# A nanobody against a Herbaspirillum HPt domain, residue by residue

A methionine at the end of a helix gives this binding site its character, offering a flexible, greasy side chain beside backbone groups that are open to hydrogen bonding. It belongs to the target, an HPt domain-containing protein from Herbaspirillum. Every structure and binding verdict here comes from computation, and none from experiment.

Target sequence: MNDNQYQHINPEPLLEAMGGDAAACRHMFGTFAQSAPATFGRLEDAIKADDAQQVKREAHSLKSMTALVGAGPLTDMLKAIEQQSRAEPPQSAQPQLPELKKLFAAVAGEVRHYVEQVGVPH

Starting nanobody sequence: QVQLQESGGGLVQAGGSLRLSCAASGYTSSILLTAWYRQAPGKEREFVAAIVGFGNTFYADSVKGRFTISRDNAKNTVYLQMNSLKPEDTAVYYCAALALVRSRNTLYWGQGTQVTVSS

Computed backbone of the complex, before any changes:
């Protein structure tokens, strides 16, 4: 267990991978903040439409972003949704959409908080 | 598991160039970021450069303008092109990869390759 102040993200693995460079780590989280909401919107629309091919594409893309910010449970849910879209026949992700939306909002909120902090404690 | 093997190190005169390679094997599709670090004798390991799955690149200030990180996805290989080398660049260079394995981000390390820049 670490002293991570976040419930839904974990900056520590990326910070370590960046050599402790807090500014670089914050920039990476900023890229998530700029790109992930649009990807989530497309995923949500694809789920509502039961468009399995689009669900596969958007879930895969968003999964990479959520993994980078250390959002484990959200990443797992996106992996499951991607697998459901590949099934024969494809399985709808509409049942998961309410929880997915809540968890994404929580992750996005924590990313925004992290980006707005001045420096990472040494 | 992700395995990393560095190559391309060696002895070079100041002002010269080298290209390091980091070849990845195993669960390479799970790699989120690949980075280069270096460690000179008696010093702490320091970040050099990174490339993420989105294509963004990052550099330590000491190497900006001289070093370039790039990726060849077909070969699962990340390169560090080092130009205008200085004696201060002498170090063991390590490749590291941040990968998602069993829902956890894990940092994997290569064995290192020696770069020596003579004055």
């Amino acid at each position: 267990m670490n002293d991570n102040q976040y419930q839904h993200i974990n900056p520590e693995p990326l910070l370590e991978a960046m050599g402790g460079d807090a500014a670089a780590c914050r920039h990476m989280f900023g890229t998530f903040a700029q790109s992930a909401p649009a990807t989530f919107g497309r995923l949500e629309d694809a789920i509502k439409a039961d468009d399995a091919q689009q669900v596969k594409r958007e879930a895969h893309s968003l999964k990479s972003m959520t993994a980078l910010v250390g959002a484990g449970p959200l990443t797992d849910m996106l992996k499951a949704i991607e697998q459901q879209s590949r099934a024969e026949p494809p399985q709808s992700a509409q049942p998961q959409l309410p929880e997915l939306k809540k968890l994404f909002a929580a992750v996005a909120g924590e990313v925004r908080h992290y980006v707005e902090q001045v420096g990472v404690p040494h | 598991q992700v395995q990393l093997q560095e190559s391309g190190g060696g002895l070079v005169q100041a002002g010269g160039s080298l290209r390091l390679s980091c070849a990845a094997s195993g669960y390479t599709s799970s790699i989120l970021l690949t980075a280069w670090y270096r460690q000179a004798p008696g010093k702490e390991r320091e970040f050099v450069a990174a490339i993420v799955g989105f294509g963004n690149t990052f550099y330590a200030d000491s190497v900006k303008g001289r070093f370039t990180i790039s990726r060849d996805n077909a070969k699962n290989t990340v390169y560090l092109q080092m130009n205008s080398l200085k004696p201060e660049d002498t170090a063991v260079y390590y490749c590291a990869a941040l990968a998602l394995v069993r829902s956890r981000n894990t940092l994997y390390w290569g064995q290192g390759t020696q770069v020596t820049v003579s004055s």

Residues are numbered sequentially along each chain, with no antibody numbering scheme. The methionine is target Met18. In the starting model, the binder's framework lays Phe47 against it, while Tyr37 hydrogen-bonds to the backbone around it. The binder's three variable loops, CDR1, CDR2 and CDR3, cover the neighboring helical surface. Each mutant is built on and compared with the reference, meaning the best design up to that point.

## CDR3 beside target Thr75

The L100F substitution changes a CDR3 leucine that only grazes target Ala67 and Thr75. With L100F in place, the binder is predicted to outperform the starting design by a wide margin, and it becomes the reference. Phe100 rests against target Ala67, Gly72 and Thr75, and some contacts elsewhere rearrange. Small residues such as alanine and glycine leave a shallow surface, which a flat ring probably covers better than a branched leucine does.

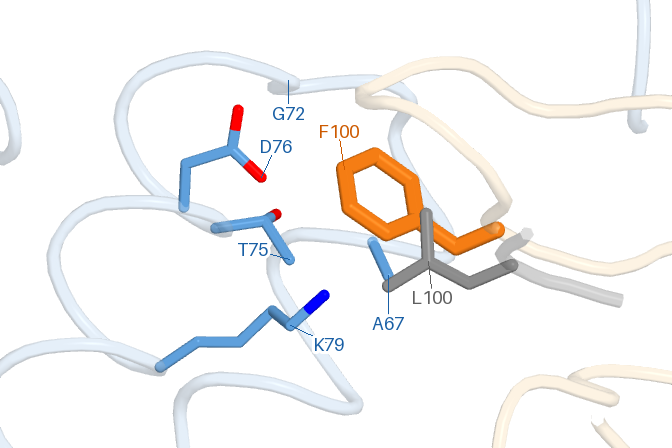
L100F, with the old side chain in gray, the new one in orange, and target Ala67, Gly72, Thr75, Asp76 and Lys79 in blue. Each close-up shows one of several predicted models, with close polar atoms joined by dashes; the description keeps to bonds found in a majority of the models.

## CDR2 and CDR1 across the helices

F58I replaces a CDR2 phenylalanine that spans target Met18, Ala24, His27 and Met28. The substitution makes predicted binding weaker, so Phe58 stays. Of those partners, isoleucine keeps only Met18. It is still hydrophobic, but apparently too short to bridge the patch.

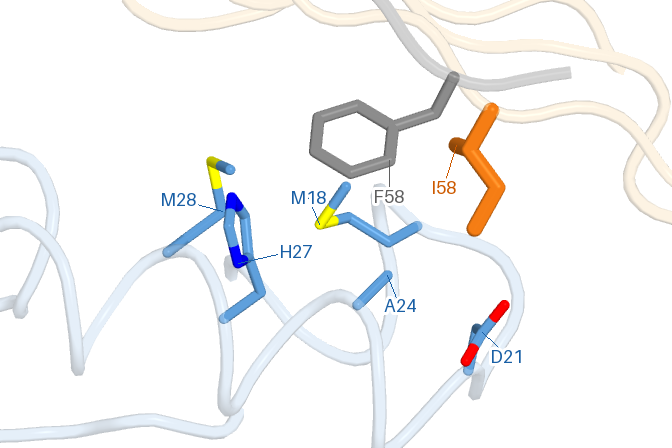
F58I beside target Met18, Asp21, Ala24, His27 and Met28.

In CDR1, L32P alters a leucine lying against target Ala67 and Leu68. Judged against the reference, this mutant's modelled hold is looser, and it is set aside. Proline retains those contacts and adds target Ser64, but the binder shifts, and its Tyr37 loses hydrogen bonds to the backbone of target Glu16 and Gly19. Proline restricts the shape of a loop, so the cost may arise well away from the substitution itself.

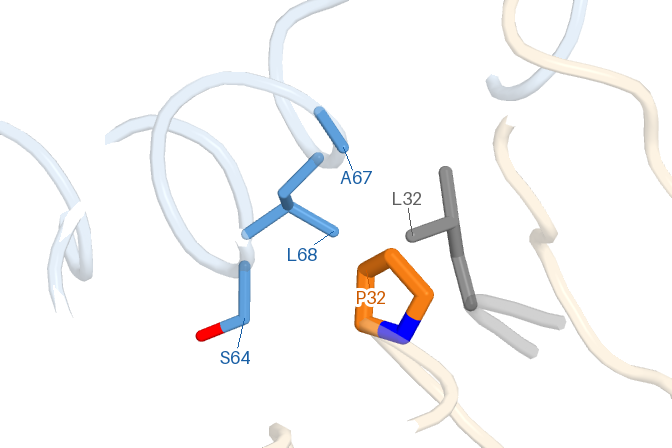
L32P near target Ser64, Ala67 and Leu68.

## CDR3 around target Asp76

Binder Ser103 hydrogen-bonds to target Asp76, and S103Y puts a tyrosine in its place. This mutant is predicted to bind far more weakly than the reference, which stands. Tyrosine hardly meets Asp76, the hydrogen bond disappears and the binder moves on the target. Both side chains carry a hydroxyl, but tyrosine likely holds it too far from the backbone to serve the same partner.

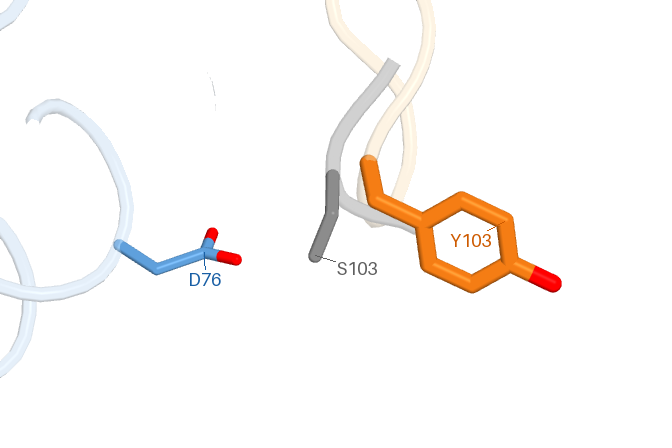
S103Y next to target Asp76.

S103K exchanges the same serine, with its bond to Asp76, for lysine. From the model, it seems that this mutant binds much less strongly than the reference, so Ser103 remains. Lysine lies against Asp76 and forms a salt bridge with it, while binder Phe54 leaves target Ser64. Opposite charges do not guarantee a gain: immobilizing a long side chain and stripping water from it may cost more than serine's compact hydrogen bond does.

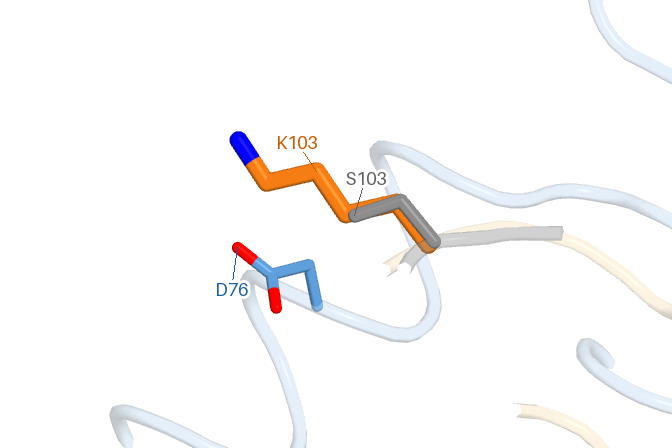
S103K next to target Asp76.

F100R places arginine where the binder's ring covers target Ala67, Gly72 and Thr75. With this substitution, the binder is expected to underperform the reference, and Phe100 is kept. Arginine holds on to Thr75 and makes a salt bridge to Asp76, but gives up Ala67 and Gly72. Covering that shallow surface appears to be worth more than pairing the charges.

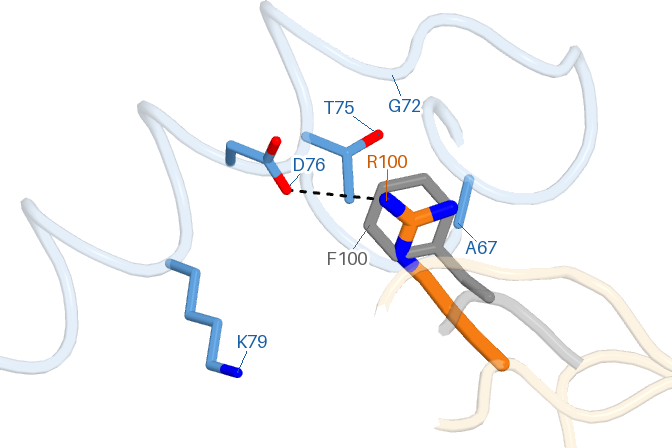
F100R among target Ala67, Gly72, Thr75, Asp76 and Lys79.

## CDR2 from target His27 to Leu68

F58N substitutes a small amide for the binder ring that touches target Met18, Ala24, His27 and Met28. It makes computed binding weaker and is not carried forward. Asparagine contacts only Met28, and is probably both too short and too polar for this largely nonpolar patch.

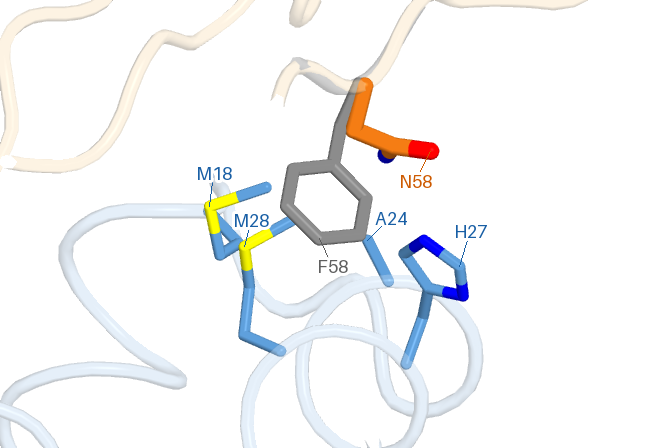
F58N, with the old binder laid onto the new pose, near target Met18, Ala24, His27 and Met28.

F58L offers leucine to the same patch in place of phenylalanine. Compared with the reference, the mutant's predicted grip is looser, so the reference is unchanged. Leucine reaches target Met18 and Ala24 but misses His27 and Met28. As with isoleucine, hydrophobic character seems insufficient without the ring's reach.

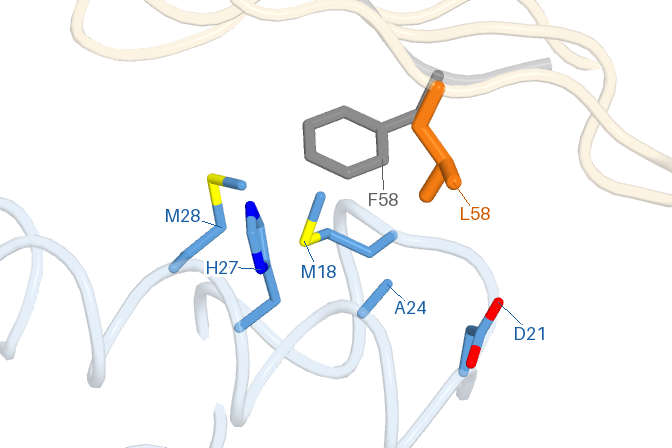
F58L beside target Met18, Asp21, Ala24, His27 and Met28.

Nearby in CDR2, N56E changes an asparagine that just brushes target His27 and Met28. This mutant is computed to bind more strongly than the reference and takes its place. Glu56 lies against His27 and hydrogen-bonds to it. Glutamate is a carbon longer than asparagine, which plausibly brings a good hydrogen-bond acceptor within range of the histidine ring.

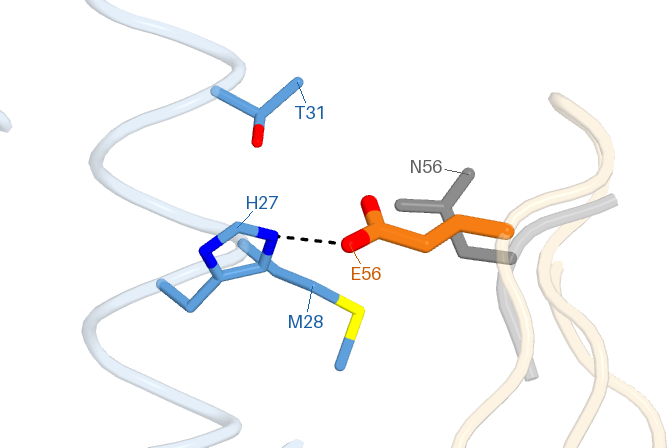
N56E near target His27, Met28 and Thr31.

G53V adds a side chain at a CDR2 glycine that has no consistent contact with the target. The mutant appears, in the prediction, to bind more strongly, so Val53 joins Phe100 and Glu56 in the reference. Valine itself only skims target Ser64 and Leu68. However, its binder neighbors Val52 and Phe54 now settle onto Leu68, and Phe100 reaches target Lys79. The benefit may therefore be indirect, with valine steadying a loop that glycine leaves flexible.

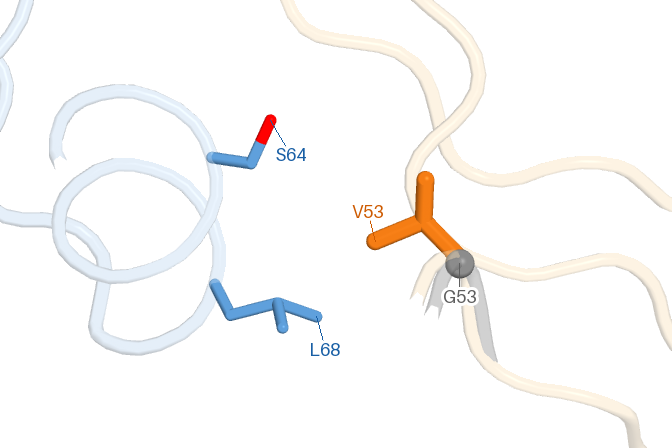
G53V near target Ser64 and Leu68.

F58Q introduces glutamine where binder Phe58 still spans target Met18, Ala24, His27 and Met28. With F58Q in place, the binder is predicted to fall short of the reference, and the ring stays. Glutamine keeps Met18 and Ala24 but loses His27 and Met28, suggesting that a slender polar chain cannot stand in for a broad aromatic face.

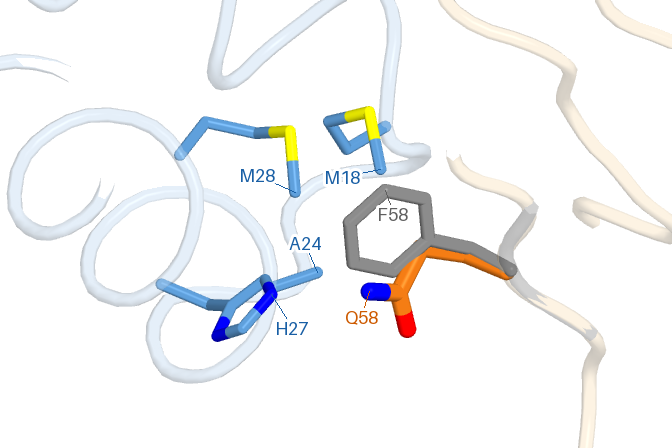
F58Q beside target Met18, Ala24, His27 and Met28.

## The binder's leucines at target Ala17 and Ala67

L107R changes a CDR3 leucine that rests on target Glu16 and Ala17. It leaves predicted binding about the same, so the reference keeps leucine. Arginine preserves those contacts and adds a hydrogen bond to the Glu16 backbone, while binder Ala50 loses touch with target Met18. Arginine's hydrocarbon stem probably does leucine's job, with the new bond bringing no clear net benefit.

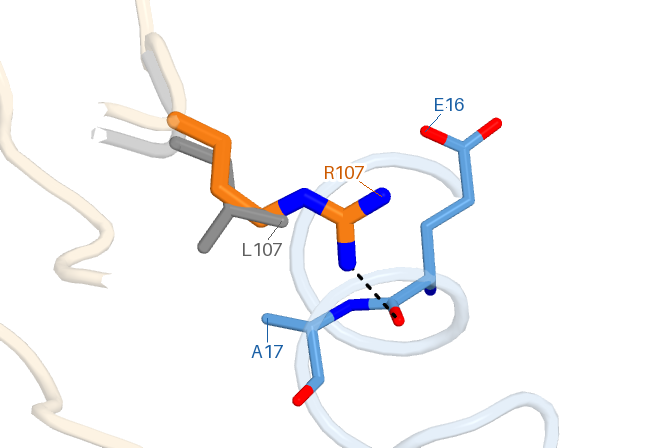
L107R next to target Glu16 and Ala17.

L32I moves the branch point of the CDR1 side chain that now touches target Ser64, Ala67 and Leu68. Judged against the reference, the modelled hold is neither firmer nor looser, and Leu32 is retained. Isoleucine keeps Ala67 and Leu68, though it loses Ser64 and binder Phe54 comes off Leu68. This position seems to accept a similar aliphatic residue more readily than it accepts proline.

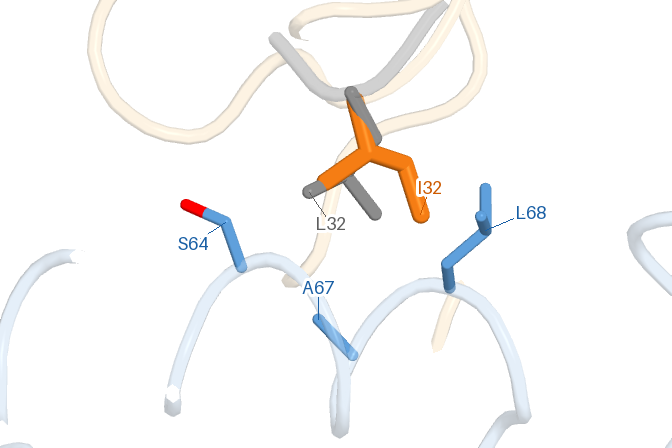
L32I near target Ser64, Ala67 and Leu68.

## CDR2 around target Met18

F58I now comes on a reference containing Val53 and Glu56, again replacing the ring over target Met18, Ala24, His27 and Met28. This mutant is predicted to bind far more weakly and is dropped. Isoleucine once more touches only Met18. In addition, binder Glu56 no longer lies against His27, and Ala50 parts from Met18. The ring may help to position its neighbors, which could explain why the penalty is larger in this setting.

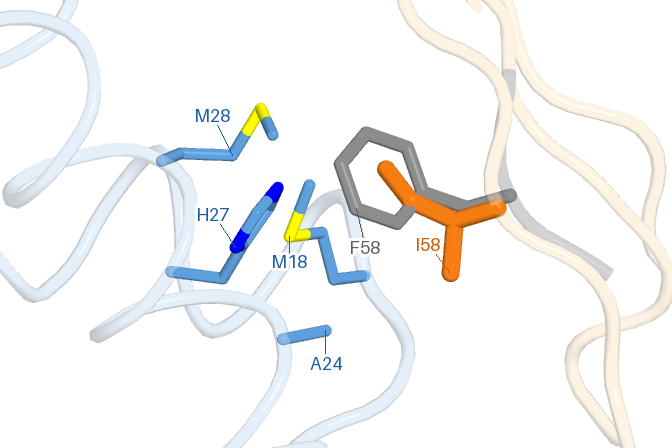
F58I beside target Met18, Ala24, His27 and Met28.

F58D puts aspartate in place of that same ring. The calculation suggests that this mutant binds less strongly than the reference, so it is not adopted. Aspartate keeps only the Met18 contact and sits near target Asp21, where like charges probably repel. Binder Glu56 also trades its packing against His27 for Met28. The contacts do not explain why the loss is milder than with isoleucine.

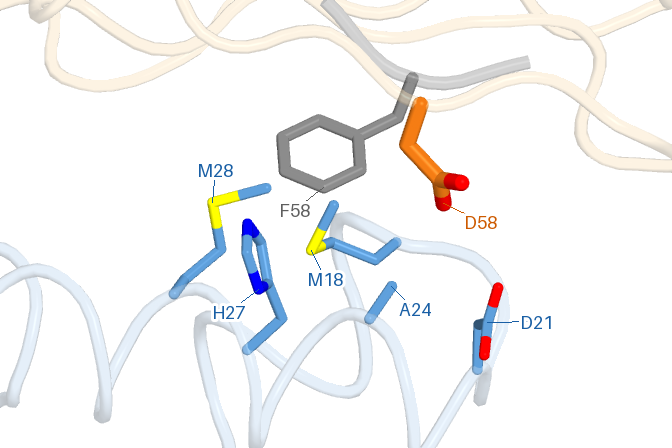
F58D among target Met18, Asp21, Ala24, His27 and Met28.

F58L is also repeated on this reference, removing the phenylalanine that stretches from target Met18 to Met28. With leucine there, the binder is expected to underperform by a large margin, and Phe58 stays. Leucine again covers Met18 and Ala24 without reaching His27 or Met28, and binder Ala50 loses Met18. Incomplete coverage is the likely cause, with a cost that depends on the surrounding sequence.

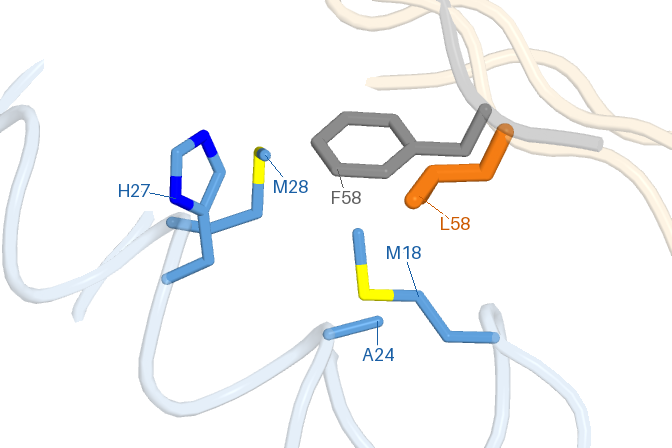
F58L beside target Met18, Ala24, His27 and Met28.

A50F enlarges a CDR2 alanine that sits against target Met18. The substitution makes predicted binding much weaker, so alanine is kept. Phe50 touches Met18, but binder Phe58 no longer does, and Phe100 loses target Lys79. The new ring seems to compete for space that Phe58 already uses.

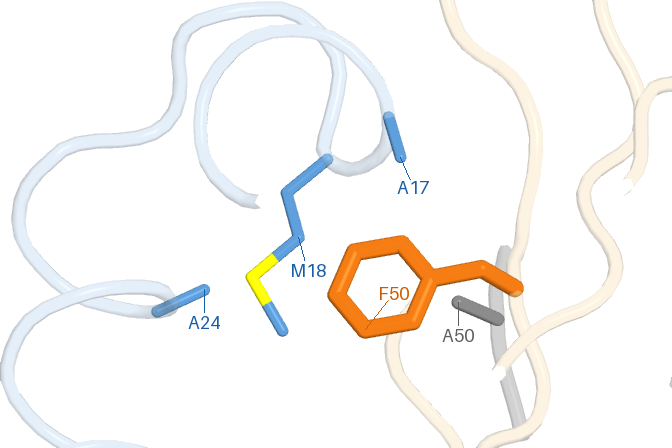
A50F near target Ala17, Met18 and Ala24.

A50M replaces the same alanine, beside target Met18, with methionine. Against the reference, this mutant's computed hold is looser, and Ala50 remains. Met50 contacts target Ala17 as well as Met18, and binder Leu33 also gains Ala17, so the contacts alone do not explain the decline. Crowding would fit both substitutions here, with flexible methionine easier to accommodate than a rigid ring.

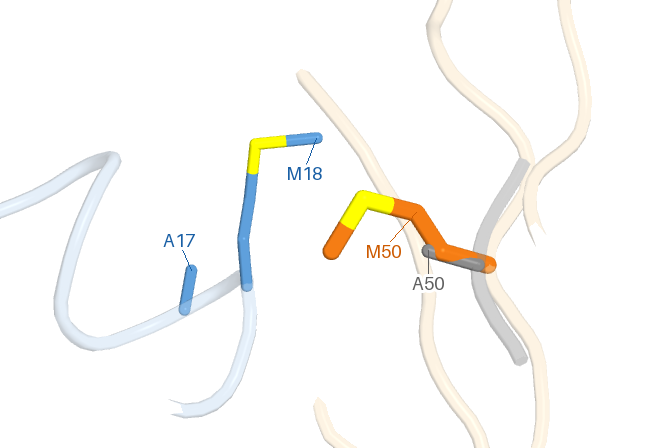
A50M near target Ala17 and Met18.

## The whole interface

The best design in the series carries G53V, N56E and L100F. It is predicted to bind far better than the starting nanobody, and its interface is modelled with confidence.

Final nanobody sequence: QVQLQESGGGLVQAGGSLRLSCAASGYTSSILLTAWYRQAPGKEREFVAAIVVFGETFYADSVKGRFTISRDNAKNTVYLQMNSLKPEDTAVYYCAALAFVRSRNTLYWGQGTQVTVSS

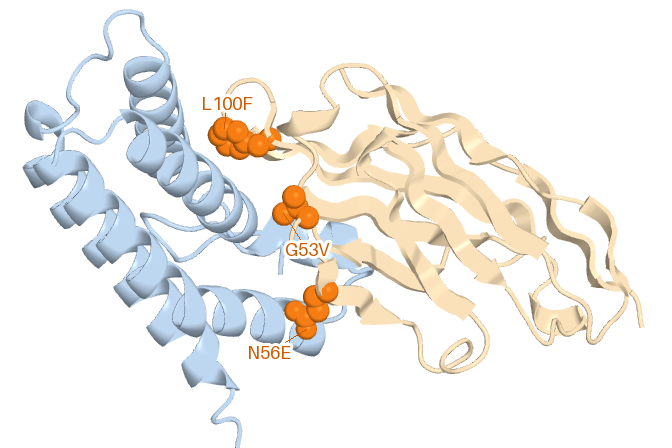
The final complex, with the target in pale blue, the binder in pale orange and the side chains that differ from the start as orange spheres.

The predictions favor a binder with aromatic rings on separate patches: Phe58 across target Met18, Ala24, His27 and Met28, and Phe100 over target Ala67, Gly72, Thr75 and Lys79. Beside each ring they favor a hydrogen-bonding partner of suitable length, glutamate at binder position 56 for His27 and serine at 103 for Asp76. Valine is preferred to glycine at 53, and a small alanine to bulkier residues at 50.

Binder Tyr37 bonds to the target backbone around Met18, while Phe47, Phe54 and Leu98 supply nonpolar contacts, although no substitution tests their importance. There is some latitude at binder position 32, which accepts leucine or isoleucine, and at 107, which accepts leucine or arginine.

The predictions argue against smaller or polar replacements for Phe58, added bulk at 50 or 103, and proline at 32. They also disfavor giving up the ring at 100 or the serine at 103 in exchange for a salt bridge to target Asp76.